Q: The target is the GST N-terminal domain of probable glutathione S-transferase GSTU1 from Oryza sativa subsp. indica: KELVLLDFWVSPFGQRCRIAMAEKGLEFEYREEDLGNKSDLLLRSNPVHRKIPVLLHAGRPVSESLVILQYLDDAFPGTP

The starting antibody Fv, with heavy (HC) and light (LC) chains each numbered sequentially: VH: QVQLQQSGPRLVRPSQTLSLTCAISGDSISTSGVLWSWIRQSPSRGLEWLGRTFYRGSWENYYAVSVKSRITVNPDTSRNQFTLQLNSVTPEDTALYYCARFRHDYLSPELSVYWGQGTLVTVSS VL: QSALTQPASVSGSPGQSITISCTGTSSVNIDDDFLSWYQQHPDKAPKVLLYDANKRPSGVSSRFSGSKSGNTASLTISGLQAEDQADYHCSSLVSLDRQVFGGGTKLTVL

Modelled complex:
């Protein structure tokens, strides 16, 4: 899929991203992470902090929830 | 404010089913991002997470490996409550049982945990 | 046996600082995220002191602080007071099907 979110359901930072994507009507693939055994994709996509959430847009990673929110506003304008 | 009120028997015989109910006020059991959990406490094992239920488009349940073969946690949306069933109990299941509401608030990220009042369940013949 | 190891007891005098450790065993790697500390007074349910290793919820005194180094988390209580006498538990929410607690530490204020 064009949009993939690497996340953990209970994370407040992930929740912000999921809410923002839903408000913009964006379809995405959700991927749940096991924080005790983080996926190779997560570790490659956020090598500095190794944390969720991470948005993959056409395979290009964007990490940090507030950065992701700003990215979504820039890449998908039309809704606040 | 959010309150969790527990009910259920305090004495259960070995091999029977332990059943507890946690009634929720001040919140909906269907609130997104909330983990509705059962936790027990005993001198020998301390605090022990047993399982949880939560809503994510459909109801999902997750259980601790130690009890997975014997446990069921059920949401009841019509009564705004959730239940614990633990089958085939032994004296090792004697403990203080808590229900709990876990949520990290996404608006102001902070861990919020509300606990029921606790139910001491004794498993004895 | 707990997947998180804590000392069984610690003690200190009023005004001192004390530290309680919490170390992940071979089956648990502690991540800063979703590592929490709870205070439990006798006959009461546990109360959140810290979340995400070192963050305090509203209403929790700044005398409580946390840190993590490697697979060991630490809770530090400064300016020890009589009401700090309680049990302290660390916990890690590792995945949706796995939440672990330490065995607990009884703090005695002398």
């Amino acid at each position: 899929k064009e949009l993939v979110l690497l996340d953990f359901w209970v994370s407040p930072f992930g929740q912000r991203c999921r809410i923002a994507m839903a408000e913009k009507g964006l379809e995405f693939e959700y991927r749940e992470e096991d924080l005790g055994n983080k996926s190779d994709l997560l570790l490659r996509s956020n090598p500095v902090h190794r944390k969720i959430p991470v948005l993959l847009h056409a395979g290009r990673p964007v990490s940090e929830s507030l950065v992701i929110l700003q990215y979504l506003d820039d890449a998908f304008p039309g809704t606040p | 404010q959010v309150q969790l009120q527990q009910s259920g028997p305090r004495l259960v015989r070995p091999s029977q089913t332990l059943s507890l109910t946690c009634a929720i006020s001040g919140d909906s059991i269907s609130t997104s991002g909330v983990l509705w959990s059962w936790i027990r406490q005993s001198p020998s094992r301390g605090l022990e997470w047993l399982g949880r239920t939560f809503y994510r488009g459909s109801w999902e349940n997750y259980y601790a490996v130690s009890v997975k073969s014997r446990i069921t946690v059920n949401p009841d949306t019509s009564r705004n409550q959730f239940t614990l069933q633990l089958n085939s109990v032994t004296p090792e299941d004697t403990a203080l049982y808590y229900c709990a509401r876990f949520r990290h608030d996404y608006l102001s990220p902070e861990l919020s945990v509300y606990w029921g009042q606790g139910t001491l369940v004794t498993v004895s013949s | 046996q707990s997947a998180l190891t804590q000392p069984a007891s610690v003690s200190g005098s009023p005004g001192q600082s004390i530290t309680i450790s919490c170390t992940g065993t071979s089956s648990v790697n502690i991540d800063d995220d979703f590592l929490s500390w709870y205070q439990q007074h006798p006959d009461k349910a546990p109360k959140v002191l810290l979340y995400d290793a070192n963050k305090r919820p509203s209403g929790v005194s700044s005398r409580f602080s946390g840190s993590k180094s490697g697979n060991t988390a630490s809770l530090t209580i400064s300016g020890l007071q009589a009401e700090d006498q309680a049990d302290y538990h660390c916990s890690s929410l590792v995945s949706l099907d796995r939440q672990v607690f330490g065995g607990g530490t009884k703090l005695t204020v002398l």

A: Every structure and effect on binding here is computed, not measured, and reflects a structure prediction model's judgment of the interface.

Q: What do HC Y55V, HC H104K and LC L96D do?

A: They bring a large predicted loss, with no reliable placement on the target. Charges replace HC His104, which lay against target Pro12, and LC Leu96, which lay against target Phe8, Trp9 and Glu32. These largely nonpolar sites may resist them.

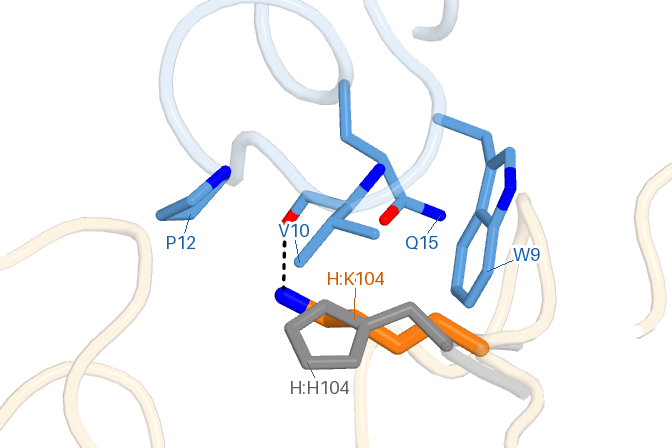
HC H104K (old side chain gray, overlaid on the new pose; new one orange) with target Trp9, Val10, Pro12 and Gln15 in blue. The close-ups each come from a single predicted structure, whose polar contacts are dashed; the text goes by what most predictions agree on, which may be fewer bonds.

Q: And HC L35N with LC L93I and V94L?

A: They are predicted to be tolerated, without displacing the baseline. HC Asn35 and LC Ile93 loosen contact with target Val10, while LC Leu94 adds a backbone hydrogen bond to target Gly36, perhaps compensating.

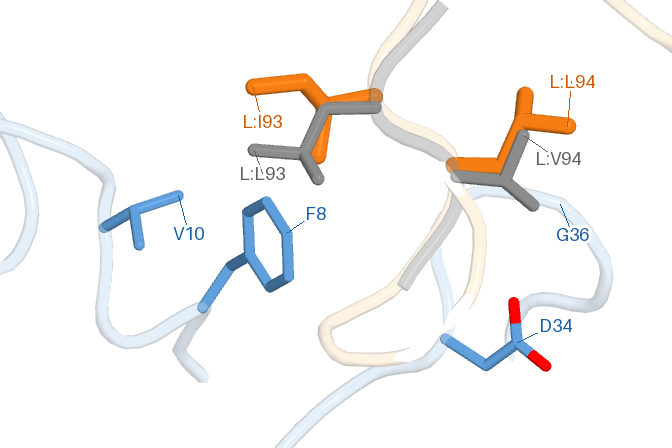
LC V94L and L93I with target Phe8, Val10, Asp34 and Gly36.

Q: What about HC G33Y, S108T and P109G?

A: This is a predicted gain and becomes the baseline. HC Tyr33 rests against target Trp9 and Gln15, where glycine only grazed Gln15. That aromatic packing plausibly outweighs losing HC Pro109's fit against target Pro12, Phe13 and Arg16. HC Leu107 also gains a backbone hydrogen bond to that arginine.

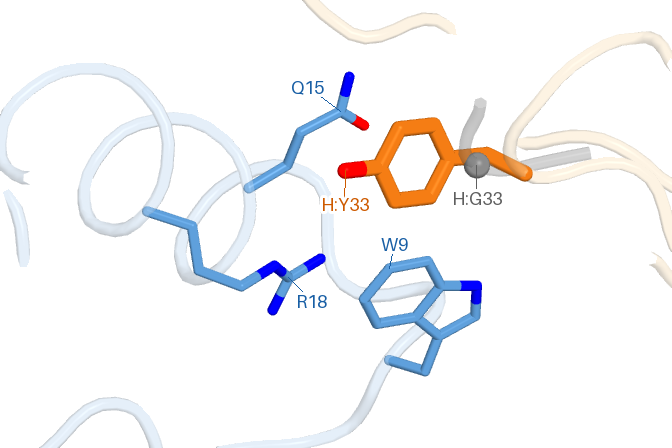
HC G33Y with target Trp9, Gln15 and Arg18.

Q: How do HC G57S, HC E60Q and LC V94L fare?

A: They are computed to be favorable, and all carry forward. LC Leu94 keeps the backbone hydrogen bond to target Leu35 and trades the one to Gly36 for packing. Neither HC position makes steady contact, though the credit cannot be separated.

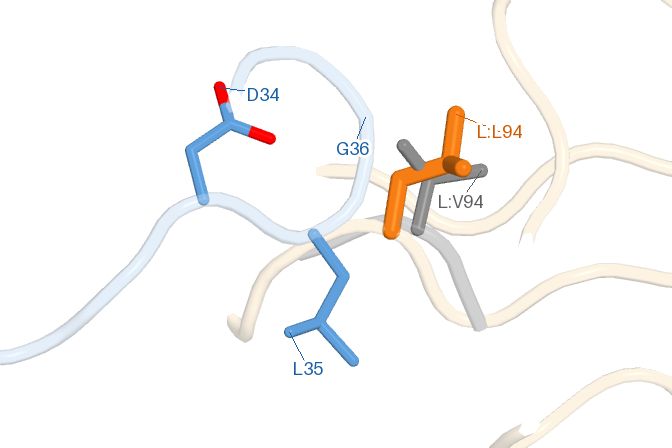
LC V94L beside target Asp34, Leu35 and Gly36.

Q: What of HC L111P with LC N54S and D97K?

A: The prediction is neutral, so the baseline stays. None of these positions steadily touches the target, before or after.

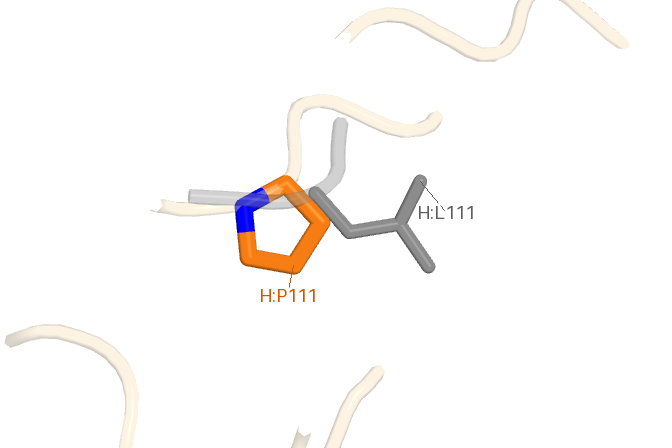
HC L111P, with no target residue close enough to draw.

Q: And HC S32E, HC Y33G and LC L93P?

A: They are predicted to be very damaging. Removing the HC Tyr33 ring gives up packing against target Trp9 and Gln15, and HC Arg56 loses its salt bridge to target Glu32. LC Pro93 still meets target Phe8.

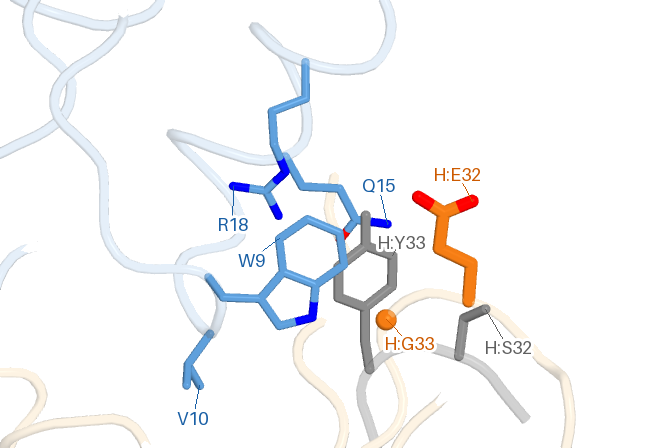
HC Y33G and S32E with target Trp9, Val10, Gln15 and Arg18.

Q: What happens with HC R103S, HC D105G and LC Q99Y?

A: A predicted loss follows. These positions have little or no target contact, so the effect may be indirect: HC Leu35 leaves target Val10, and HC Arg56 again loses its bridge to target Glu32.

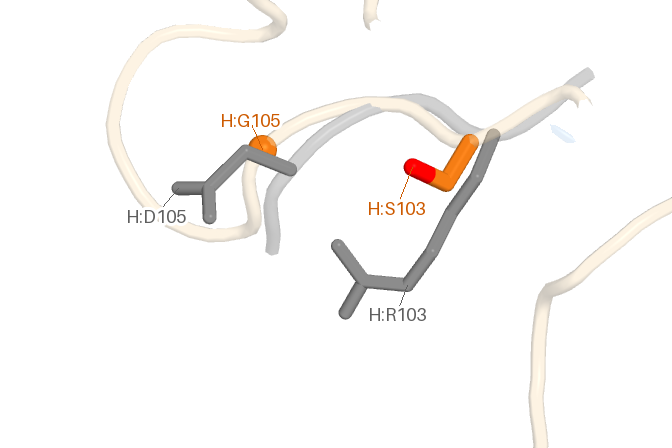
HC D105G and R103S, with no target residue in drawing range.

Q: How about HC L35F, H104I and G109V?

A: The variant is computed to be strongly unfavorable. The new side chains add packing across target Trp9, Val10, Pro12 and Phe13, but salt bridges from HC Arg56 to target Glu32 and LC Asp32 to target Lys51 disappear. The extra bulk may shift the binder's seating.

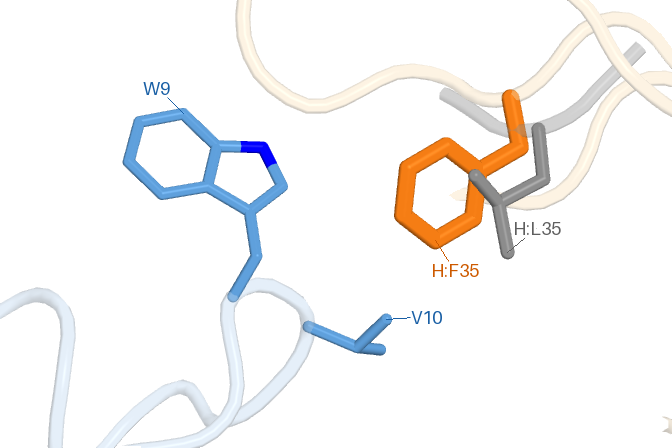
HC L35F beside target Trp9 and Val10.

Q: And HC Y33D, L35I and R56V?

A: The predicted loss is large. HC Asp33 lacks the tyrosine's packing, and HC Val56 still touches target Trp9 but loses Tyr30 and cannot pair with Glu32. HC Ile35 preserves contact with target Val10.

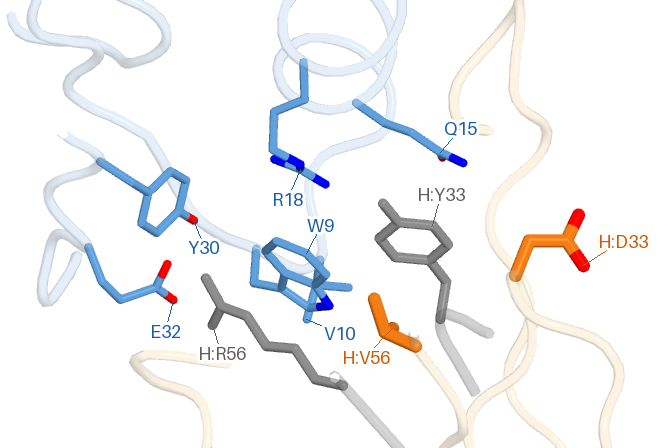
HC R56V and Y33D with target Trp9, Gln15, Tyr30 and Glu32.

Q: What do HC Y33S, LC F34L and LC L96M give?

A: They give a large predicted loss and no trustworthy pose. Two rings go at once: HC Tyr33, and LC Phe34, which covered target Phe8, Val10, Ser11 and Leu35. Smaller side chains probably cover these surfaces poorly.

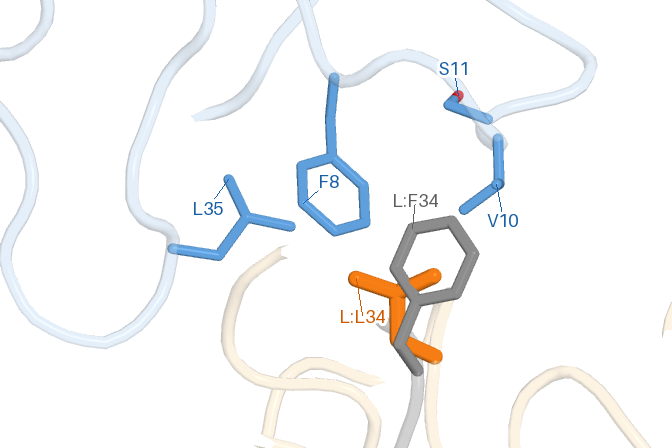
LC F34L with target Phe8, Val10, Ser11 and Leu35.

Q: What about HC Y33T, HC R56V and LC S95L?

A: These are predicted to be severely damaging, leaving the pose uncertain. HC Tyr33 and Arg56 both lay against target Trp9, so replacing them may undermine that site. Leucine may also suit target Asp34 less well than the small, polar LC Ser95.

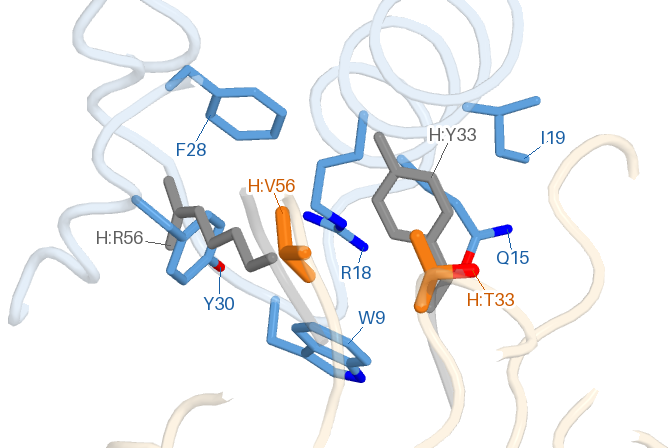
HC R56V and Y33T, old binder overlaid on the new pose, with target Trp9, Gln15 and Tyr30.

Q: And HC D105W with LC F34L and S95I?

A: The result is computed to be highly unfavorable. No dependable pose emerges, so blame is uncertain, but losing the LC Phe34 ring and placing a hydrophobe beside target Asp34 are both candidates.

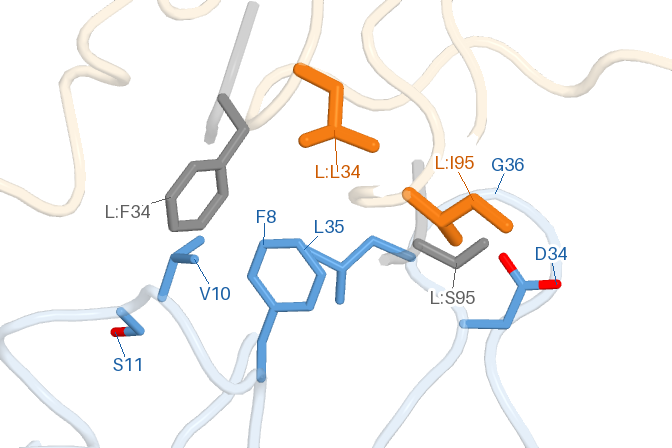
LC F34L and S95I with target Phe8, Val10, Asp34 and Leu35.

Q: How do HC Y33T, HC Y106F and LC F34W compare?

A: They produce a large predicted loss. Each new residue keeps its predecessor's partners, so local contacts do not explain it. Elsewhere, LC Asp32 and Asp33 lose their salt bridges to target Lys51.

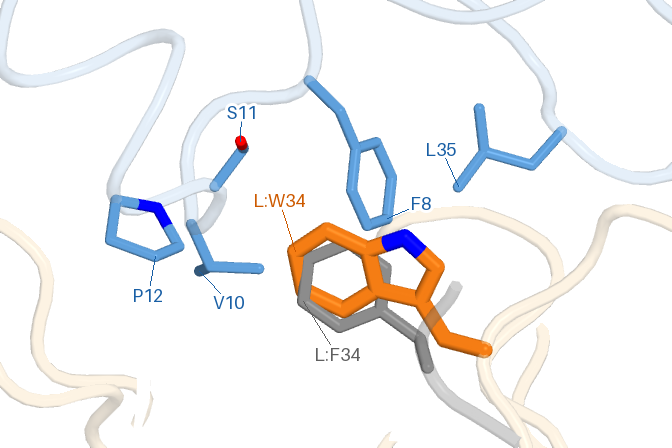
LC F34W with target Phe8, Val10, Ser11, Pro12 and Leu35.

Q: What of HC D105G with LC L35V and D97R?

A: This is computed to be unfavorable. The mutated positions hardly engage the target, but LC Phe34 and Leu96 both lose contact with target Val10, suggesting an indirect effect on loop shape.

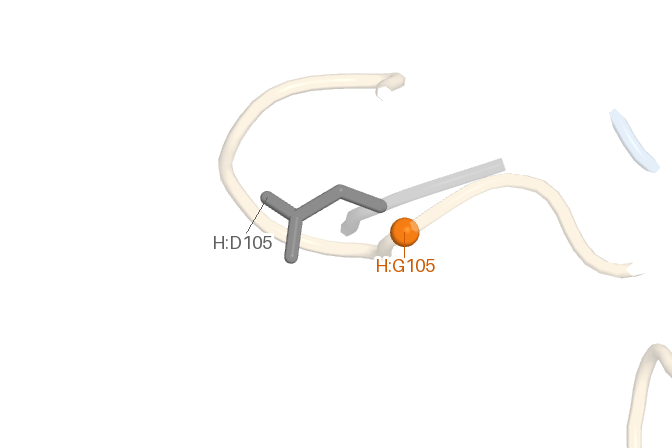
HC D105G, with no target residue near enough to show.

Q: And HC H104F, Y106L and G109D?

A: They are predicted to be tolerated, and the baseline stands. HC Leu106 keeps the tyrosine's contacts with target Gln15, Arg16 and Ile19. HC Phe104 adds packing and HC Asp109 pairs with target Arg16, perhaps offset by losing HC Leu107's hydrogen bond and LC contacts with target Val10.

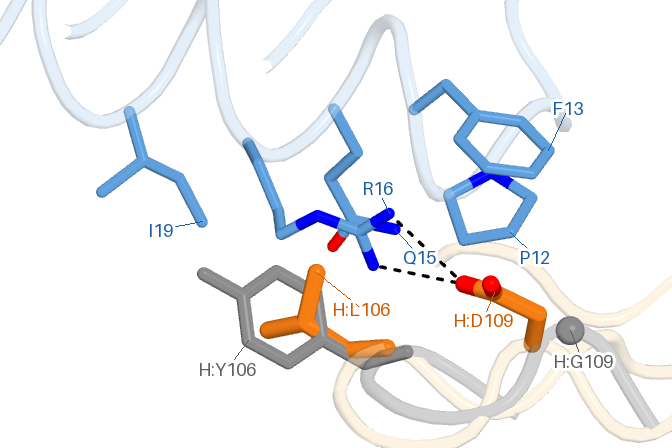
HC Y106L and G109D with target Pro12, Phe13, Gln15, Arg16 and Ile19.

Q: What happens with HC H104E, LC D31E and LC S95F?

A: A large predicted loss results, with no convincing pose. Possible causes are a charge at HC 104, near nonpolar target Val10, and a bulky ring where LC Ser95 met target Asp34.

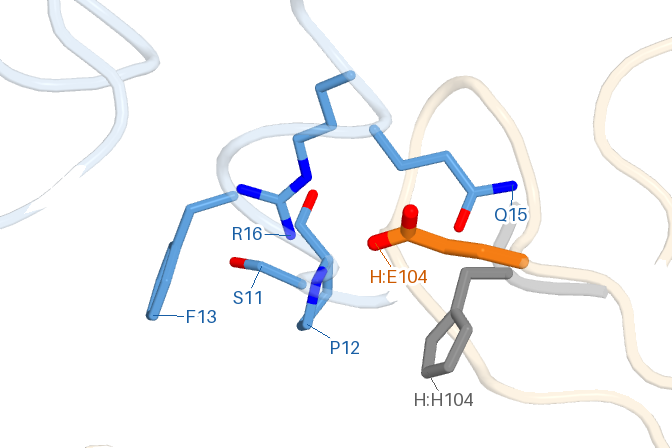
HC H104E, old binder overlaid on the new pose, with target Pro12, Phe13 and Arg16.

Q: How about HC Y33G, HC S57G and LC D97K?

A: They are predicted to be damaging. HC Gly33 only brushes target Val10, leaving Trp9 and Gln15 without the ring. That is the likeliest cause, since the other two positions make no steady contact.

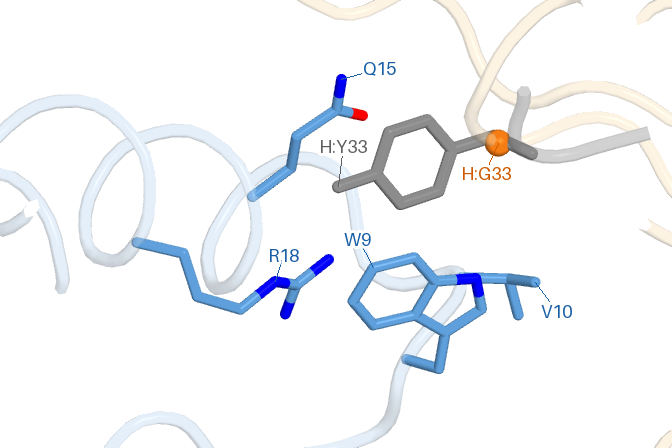
HC Y33G with target Trp9, Val10, Gln15 and Arg18.

Q: And HC Y55V, H104L and L107Y?

A: There is a slight predicted loss, which the contacts do not clearly explain. HC Leu104 gains packing against target Val10 and Pro12, while LC Phe34 loses that valine. HC Tyr107 retains the backbone hydrogen bond to target Arg16.

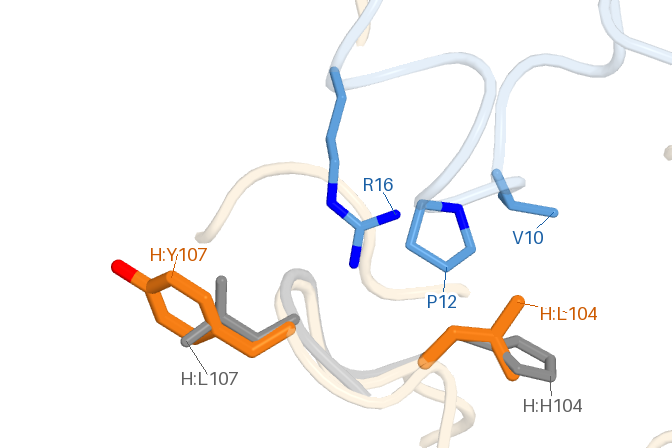
HC H104L and L107Y with target Val10, Pro12 and Arg16.

Q: What do HC R103G, HC L111P and LC D31G do?

A: They are predicted to be slightly advantageous and become the baseline. LC Gly31 gives up the salt bridge to target Lys38, which LC Asp33 takes over, and the bridges to target Lys51 lapse. Neither mutated HC position makes steady contact, but HC His104 now meets target Pro12 and LC Leu94 gains a backbone hydrogen bond to target Gly36, which may help.

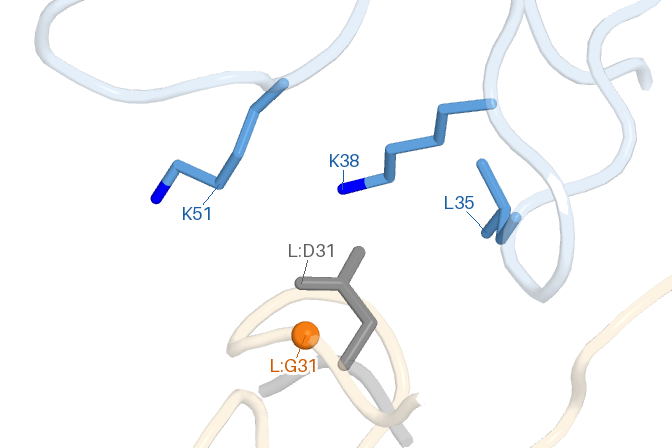
LC D31G with target Leu35, Lys38 and Lys51.

Q: Which design is best overall?

A: That baseline is, with a large predicted gain over the start. It carries HC G33Y, G57S, E60Q, R103G, S108T, P109G and L111P, plus LC D31G and V94L: VH: QVQLQQSGPRLVRPSQTLSLTCAISGDSISTSYVLWSWIRQSPSRGLEWLGRTFYRSSWQNYYAVSVKSRITVNPDTSRNQFTLQLNSVTPEDTALYYCARFGHDYLTGEPSVYWGQGTLVTVSS VL: QSALTQPASVSGSPGQSITISCTGTSSVNIGDDFLSWYQQHPDKAPKVLLYDANKRPSGVSSRFSGSKSGNTASLTISGLQAEDQADYHCSSLLSLDRQVFGGGTKLTVL

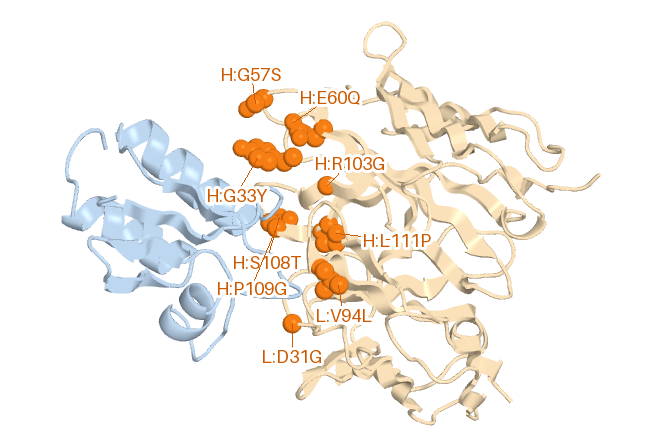
The final complex, target pale blue and binder pale orange, with side chains that differ from the start as orange spheres.

Q: What does this target want from a binder?

A: The predictions favor covering target Phe8, Trp9 and Val10 with aromatic and aliphatic side chains: HC Tyr33, Leu35 and Phe54, and LC Phe34, Leu93 and Leu96. Around that patch, they favor HC Arg56 paired with target Glu32 and an LC aspartate near target Lys38. HC 106 suits a sizable hydrophobic side chain against target Gln15, Arg16 and Ile19. Backbone hydrogen bonds tie HC 106 and 107 to target Arg16, and LC Leu94 to target Leu35 and Gly36.

Because the mutations come in groups, each position's preference is an inference. Still, the predictions disfavor replacing HC Tyr33, HC Arg56, HC Asp105 or LC Phe34, putting lysine or glutamate at HC 104, and putting a bulky hydrophobe at LC 95. Extra packing near target Pro12 brings no predicted gain in the variants that make HC 104 more hydrophobic, each of which gives up contacts elsewhere.